# Mutations of a minibinder against an archaeal phosphomevalonate dehydratase small subunit

## Starting design

The starting design was a 75-residue minibinder that rested two helices against the small subunit of an archaeal phosphomevalonate dehydratase. All structures and outcomes here are model predictions, and experiments might show different effects on binding.

Target sequence: MSKVKIKARTIVEGQVEGKALISKDPISFYGGVDPETGIVREKGHSLEGVSIANKILIFPYGKGSTVGSYVILALAKNNVAPKAIINLESEPIIIIGCILTGIPLVDRPEKNIFDIVKDDDNVKVIARKDSAYILVSRDKFREKL

Starting binder sequence: MSKKFQIPKEFEEEVLKVAKKVVKYVGSREDLRELKFALIEAFVHYFGFDDGEKEEEIVEKIMKKLEKKFDKKNQ

A model of the two together, with the target as the first chain:
């Protein structure tokens, strides 16, 4: 078993560990995620029908309405929010939601996270004031992808 | 007779704290206007205010000050 360490930018501090849930598709929180269950509702989305609850959620950036911050708040209130979010580039809407809920948020990973991380990989996010690290536990078979 | 709602002291402090953090990640003046709306939606709904008019005024006041600082830094 090997571990990969990826440096990133901290937006919201925290240290959490959990199972990865990864999508190359952007996520629309308003209209695209059910605030009561965390289930992705957008038709055709790679995560359609999957709950984001308690995952280390990895996607490139958000899309959609500025009301998305409210959906993130509702997810947290309903205990179905992700444990952490990792973006390529975070938008103000996601940033506001994560600041208010205390969900650790990092972006701008130094390595191509979509080539490295698979669903259900164990991912630890260490987001500190100056920088962040994403620690991925990886089986050898995934290195061929 | 309607009862007056007293805005919690924590409301303005929290809005200011969040707005200061988020403005650091905003790259354009157009995004500042969208940021204001997103803050109003998040805080008014999160705190459960009835009409939110006074809360909106607080957010607008804070954002106006931050917009001035943003303009000075980027000019």
């Amino acid at each position: 078993m090997s571990k990969v360490k990826i440096k990133a930018r901290t937006i919201v501090e925290g240290q959490v560990e959990g199972k990865a849930l990864i999508s190359k598709d952007p996520i629309s929180f308003y209209g695209g995620v059910d605030p009561e269950t965390g289930i992705v509702r957008e038709k055709g989305h790679s995560l359609e029908g999957v709950s984001i609850a308690n995952k280390i959620l990895i996607f490139p950036y958000g899309k959609g309405s500025t009301v998305g911050s409210y959906v993130i708040l509702a997810l947290a209130k309903n205990n179905v929010a992700p444990k952490a979010i990792i973006n390529l580039e975070s938008e103000p809407i996601i940033i506001i939601g994560c600041i208010l809920t205390g969900i650790p948020l990092v972006d701008r990973p130094e390595k191509n996270i979509f080539d490295i991380v698979k669903d259900d990989d164990n991912v630890k996010v260490i987001a500190r004031k100056d920088s962040a690290y994403i620690l991925v536990s990886r089986d050898k078979f995934r290195e061929k992808l | 007779m309607s009862k007056k709602f007293q805005i919690p002291k924590e409301f303005e402090e929290e809005v200011l704290k969040v707005a200061k953090k988020v403005v650091k990640y905003v790259g354009s003046r157009e995004d500042l206007r969208e940021l204001k709306f997103a803050l109003i939606e998040a805080f008014v709904h999160y705190f459960g205010f009835d009409d939110g008019e006074k809360e909106e005024e607080i957010v607008e006041k804070i954002m106006k000050k931050l917009e001035k600082k943003f303009d000075k830094k980027n000019q």

On the binder's first helix, Val18 and Lys21 met target Ile99, and Val22 lay against target Pro92, Ile95 and Ile96. Binder Tyr25 reached target Arg9, Ile11 and Ile95 and hydrogen-bonded to the backbone of target Thr10.

On the second helix, Glu34 and Phe37 met target Thr66, while Leu35 and Leu39 shared target Ile96. Binder Phe43, His45 and Tyr46 contacted target Leu100, Tyr70 and Leu73, respectively.

Each variant was made from, and compared with, the baseline, meaning the best design up to that point. All mutations were in the binder.

## Val18 to Phe

Changing Val18 to Phe reduced predicted binding. Valine on the first helix had rested against target Ile99, whereas the variant could not be placed reliably on the target. Both side chains are hydrophobic, so the ring's extra bulk was the likelier difficulty. Val18 was retained.

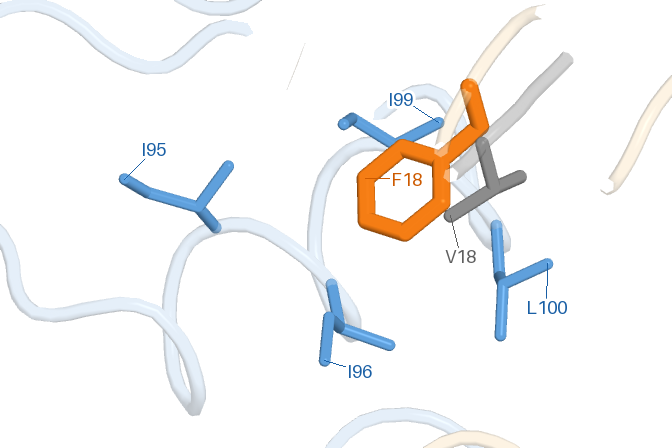
Val18 to Phe, overlaid on the earlier design's pose, with the old side chain in gray, the new one in orange and target Ile95, Ile96, Ile99 and Leu100 in blue. Dashes in these pictures mark polar contacts in a single prediction; the description keeps to bonds found in a majority of the models.

## Val22 to Leu and Ala38 to Gly

The binder was modified through Val22 to Leu and Ala38 to Gly, and its predicted affinity fell. Val22 had sat among target Pro92, Ile95 and Ile96, while Ala38 on the second helix had grazed target Thr66 and Ile96. The variant's position on the target was uncertain. Leucine may have crowded its site, or glycine may have loosened the helix, but this variant could not separate the effects. Neither mutation was kept.

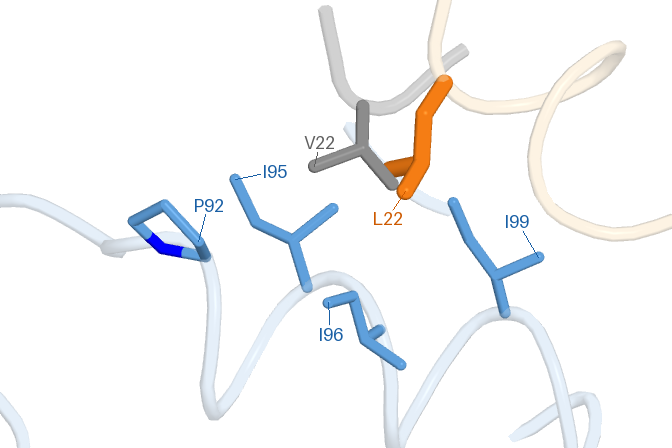
Val22 to Leu, shown with target Pro92, Ile95, Ile96 and Ile99.

## Phe37 to His

The Phe37 to His variant was roughly level with the baseline in predicted affinity. Histidine kept the phenylalanine's contact with target Thr66. Threonine is small and partly polar, so it could plausibly accommodate either ring. The baseline kept Phe37.

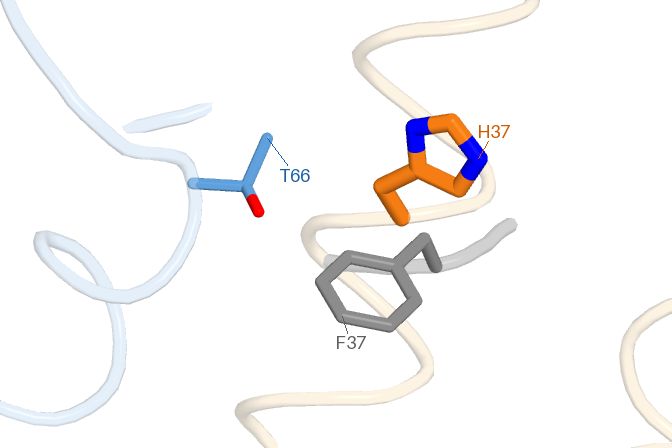
Phe37 to His, shown with target Thr66.

## Leu35 to Ala

Leu35 to Ala was a large improvement on the baseline in predicted binding. Leucine had contacted target Ile96, whereas alanine met target Pro92. Nearby on the second helix, binder Glu34 also gained a contact with target Pro92, and binder Ala38 formed a backbone hydrogen bond with target Ser69.

These changes suggested that the branched leucine had kept the helix from settling against the target, despite making a hydrophobic contact of its own. The Ala35 variant became the baseline.

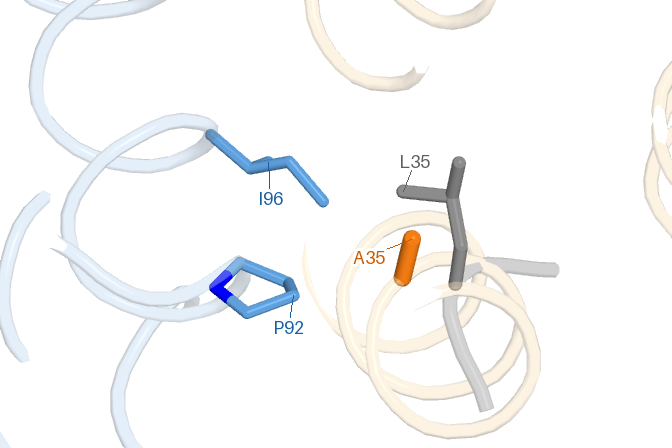
Leu35 to Ala, shown with target Pro92 and Ile96.

## Glu41 to Val

With Glu41 changed to Val, the complex was predicted to be much less stable. Glutamate had lain against target Val67, and no dependable binding arrangement emerged without it. Although valine might seem a natural partner for another valine, it is shorter than glutamate, uncharged and less favorable in a helix. Any of these differences could have mattered, and the contacts did not reveal which. Glu41 stayed.

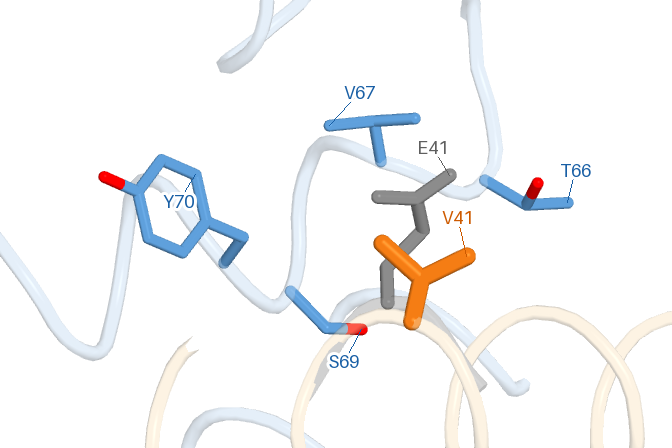
Glu41 to Val, shown with target Thr66, Val67, Ser69 and Tyr70.

## Phe37 to Met

Changing Phe37 to Met left predicted binding essentially as it was. Methionine preserved the contact with target Thr66, which gained binder Glu41 as a partner and lost binder Glu34. Together with the histidine variant, this indicated that position 37 needed no aromatic ring and accepted varied side chains of similar reach. The baseline was unchanged.

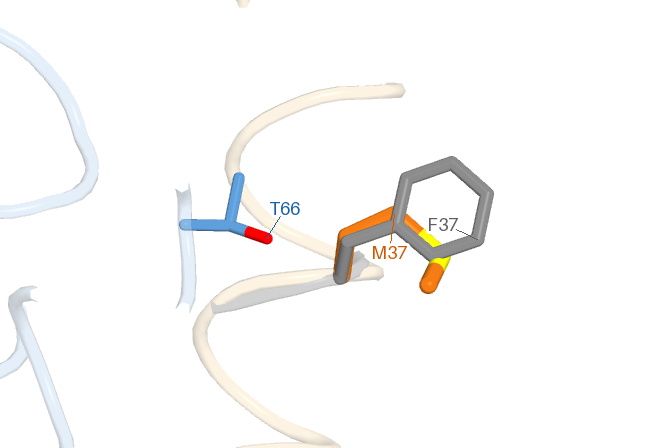
Phe37 to Met, shown with target Thr66.

## Tyr46 to Asn

Through the mutation of Tyr46 to Asn, the binder lost predicted affinity. In the baseline, the tyrosine ring had covered Tyr70, Leu73 and Ala74 on a target helix. Asparagine gave up that coverage and hydrogen-bonded to target Lys77, while binder Glu34 picked up target Ile93. An exposed hydrogen bond competes with water, and this one apparently could not repay the loss of broad nonpolar contact. Tyr46 was retained.

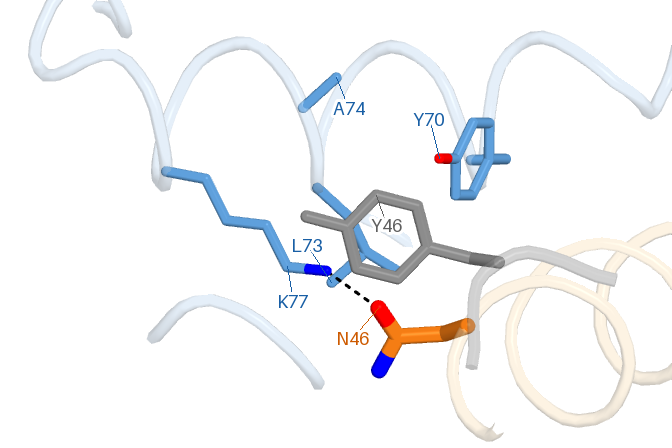
Tyr46 to Asn, shown with target Tyr70, Leu73, Ala74 and Lys77.

## Ala38 to Gly

The Ala38 to Gly variant showed about the same predicted affinity as the baseline. Alanine had contacted target Ile93 and made the backbone hydrogen bond with target Ser69. Glycine only brushed target Thr66, Ser69, Ile93 and Ile96, while binder Val22 gained a contact with target Pro92.

The methyl group thus seemed dispensable. This pointed toward Leu22 as the cause of the earlier paired loss, although that variant had been built on a different baseline. Ala38 remained.

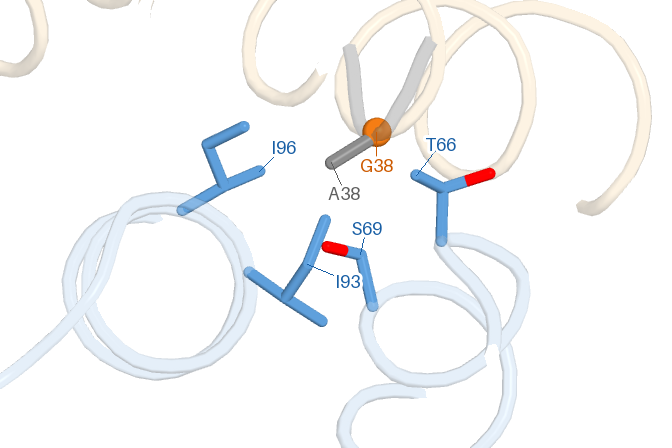
Ala38 to Gly, shown with target Thr66, Ser69, Ile93 and Ile96.

## Ala38 to Leu

Ala38 to Leu was a large regression from the baseline in predicted binding. Alanine had fitted closely against target Ser69 and Ile93, but the leucine variant had no well-defined placement. Since glycine was tolerated, the likely explanation was that the helix approached the target too closely here to admit a bulky side chain. The mutation was discarded.

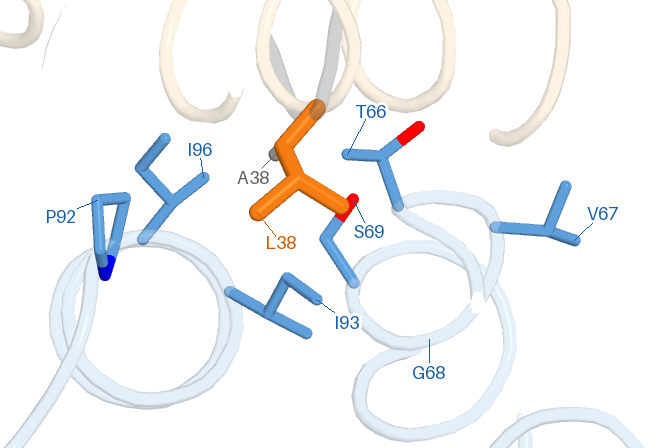
Ala38 to Leu, overlaid on the earlier design's pose, with target Thr66, Val67, Gly68, Ser69, Pro92, Ile93 and Ile96.

## Glu34 to Gly

When the binder acquired Glu34 to Gly, the modelled complex became less stable. Glutamate had contacted target Thr66 and Pro92 while sitting near the like charge of target Glu91. Glycine removed that potential repulsion but kept only a faint touch on target Thr66 and Pro92. The lost contact, perhaps with added helix flexibility, evidently outweighed any electrostatic relief. Glu34 was kept.

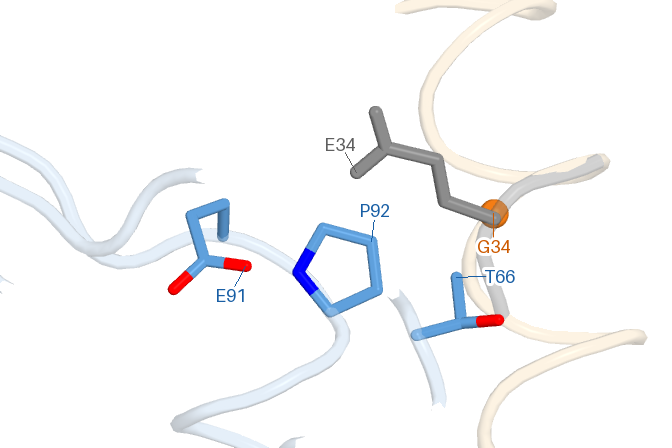
Glu34 to Gly, shown with target Thr66, Glu91 and Pro92.

## Ala38 to Ser and Tyr46 to Asn

Together, Ala38 to Ser and Tyr46 to Asn reduced predicted binding. Serine contacted target Thr66 in place of alanine's interactions with target Ser69 and Ile93. Asparagine held only target Leu73 from the patch that tyrosine had covered. Elsewhere, binder Glu34 gained target Ile93, and binder Glu41 gained target Thr66.

Asn46 alone had already been unfavorable and could account for the result, leaving serine's own effect unresolved. Neither mutation was carried forward.

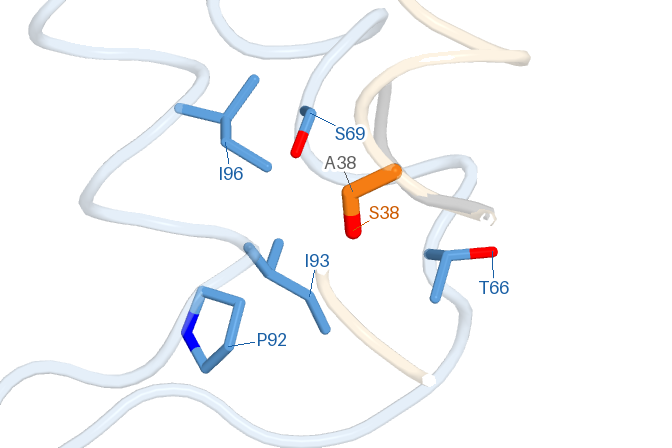
Ala38 to Ser, shown with target Thr66, Ser69, Pro92, Ile93 and Ile96.

## Val22 to Tyr

The binder was altered through Val22 to Tyr, and its predicted affinity dropped sharply. Valine had nestled against target Ile95 and Ile96, whereas the variant found no convincing position on the target. As with the leucine tried earlier, the result was consistent with a snug hydrophobic site that had little room for a larger side chain. Val22 stayed.

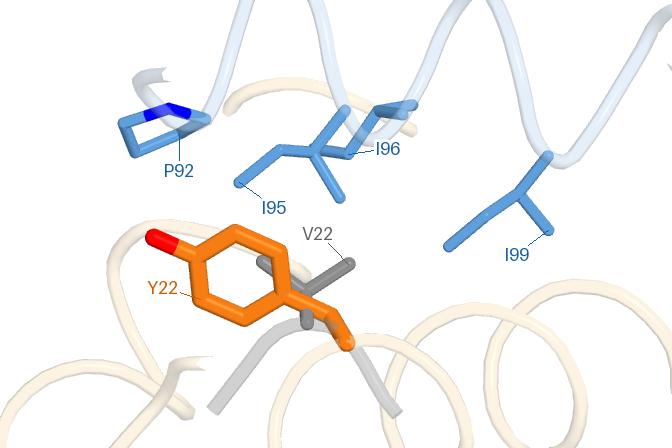
Val22 to Tyr, shown with target Pro92, Ile95, Ile96 and Ile99.

## Val15 to Ile and His45 to Leu

The variant with Val15 to Ile and His45 to Leu showed a large loss of predicted affinity. Position 15 on the first helix made no lasting target contact with either side chain, and Leu45 still met target Tyr70, as histidine had. However, binder Ala38 lost its backbone hydrogen bond with target Ser69, and target Thr66 exchanged binder Glu34 for Glu41.

The second helix may have shifted, but the contacts did not explain the size of the loss or identify the mutation responsible. Both were dropped.

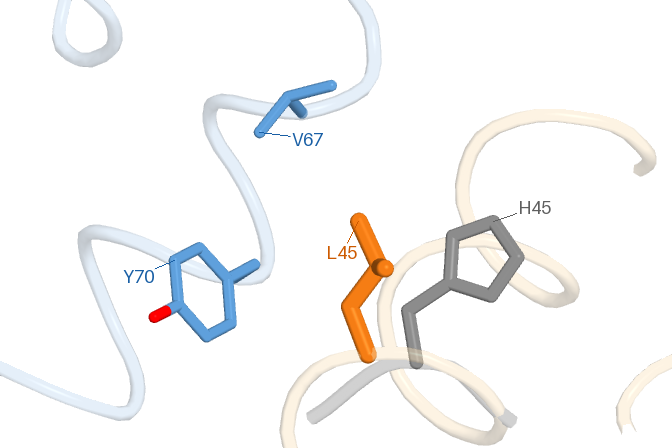
His45 to Leu, shown with target Val67 and Tyr70.

## Val22 to Phe and Glu41 to Lys

Val22 to Phe with Glu41 to Lys fell far below the baseline in predicted binding. The original residues had contacted target Ile95 and Ile96 from position 22 and target Val67 from position 41. The variant could not be positioned with any certainty. Phenylalanine brought bulk similar to that of the unfavorable tyrosine, and lysine reversed the charge at an already sensitive position, so either could have sufficed. The baseline was unchanged.

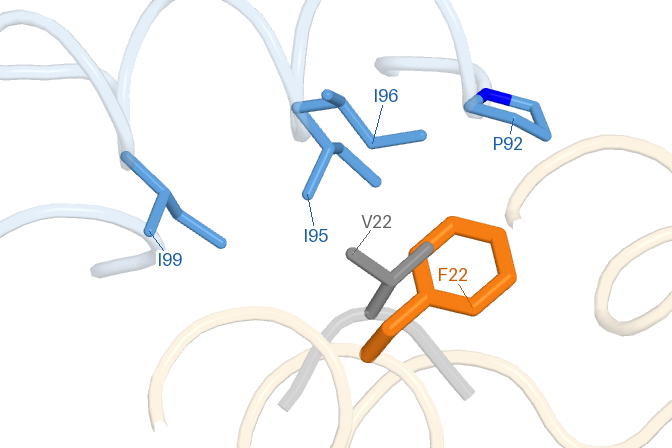
Val22 to Phe, shown with target Pro92, Ile95, Ile96 and Ile99.

## Ala35 to Met and Tyr46 to Trp

With Ala35 changed to Met and Tyr46 to Trp, the complex was predicted to be more stable. Methionine kept alanine's contact with target Pro92. Tryptophan covered target Tyr70, Leu73 and Ala74, as tyrosine had, and extended to target Lys77.

A broader ring plausibly suited this patch, in keeping with the loss seen for asparagine. Methionine, being unbranched and flexible, may have fitted where the original leucine had not, so small size was probably not the sole requirement at position 35. Neither mutation was tested alone, and the gain belonged to the pair. This variant became the baseline.

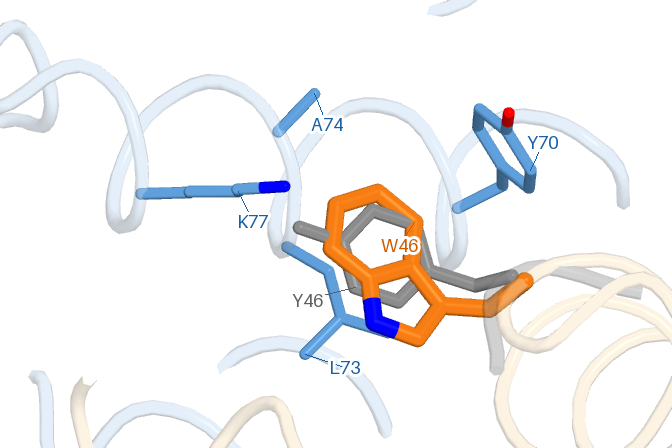
Tyr46 to Trp, shown with target Tyr70, Leu73, Ala74 and Lys77.

## Tyr25 to Thr

Changing Tyr25 to Thr weakened predicted binding. Tyrosine had bridged target Arg9 and Ile11 on a strand and target Ile95 on a helix, while hydrogen-bonding to the backbone of target Thr10. Threonine made only a backbone hydrogen bond with target Arg9. Binder Val22 gained target Pro92, and binder Ala38 gained target Thr66 but lost its hydrogen bond with target Ser69. Threonine had a hydroxyl but apparently lacked the reach and surface to span this site. Tyr25 was retained.

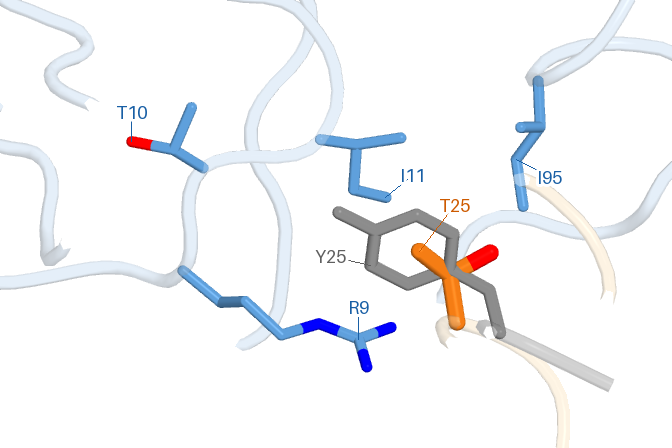
Tyr25 to Thr, shown with target Arg9, Thr10, Ile11 and Ile95.

## Final design

The best design overall differed from the start by Leu35 to Met, reached by way of alanine, and Tyr46 to Trp. Its predicted binding was far better than that of the starting design, and its interface was modelled with confidence.

Final binder sequence: MSKKFQIPKEFEEEVLKVAKKVVKYVGSREDLREMKFALIEAFVHWFGFDDGEKEEEIVEKIMKKLEKKFDKKNQ

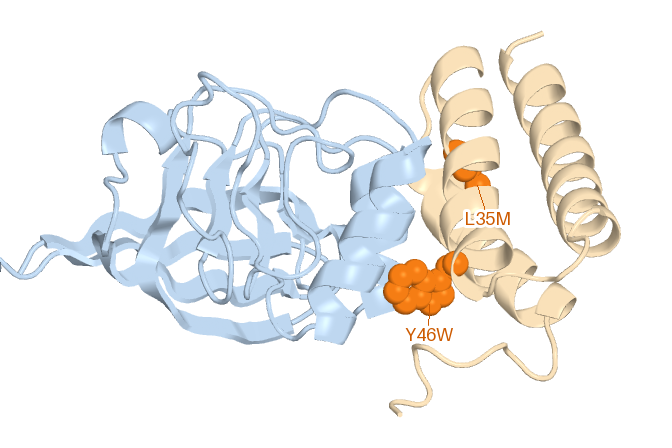
The final complex, with the target in pale blue, the binder in pale orange and the side chains that differ from the start as orange spheres.

## What the predictions favored

The predictions favored compact hydrophobic side chains along the target helix bearing Ile95, Ile96 and Ile99. Valine suited binder positions 18 and 22, and every variant that enlarged either fared worse. Binder Lys21, Leu39 and Phe43 also contacted this helix but were not tested.

Large aromatic residues were favored toward the ends of the interface. Binder Tyr25 joined the target's Arg9 to Ile11 strand with its Ile95, and tyrosine or tryptophan at binder position 46 covered the patch around target Tyr70 and Leu73. Small polar replacements lost ground at both sites, even when they made hydrogen bonds.

In the middle, the predictions favored a close approach of the second helix. Binder position 38, opposite target Ser69 and Ile93, accepted alanine or glycine. Position 35, beside target Pro92, did well with alanine, or with methionine alongside Trp46. Leucine was best avoided at both. Binder Glu34 and Glu41 were preferred to the replacements tried, and the pairing of Ile15 with Leu45 was strongly disfavored. Position 37 was permissive, taking phenylalanine, histidine or methionine against target Thr66.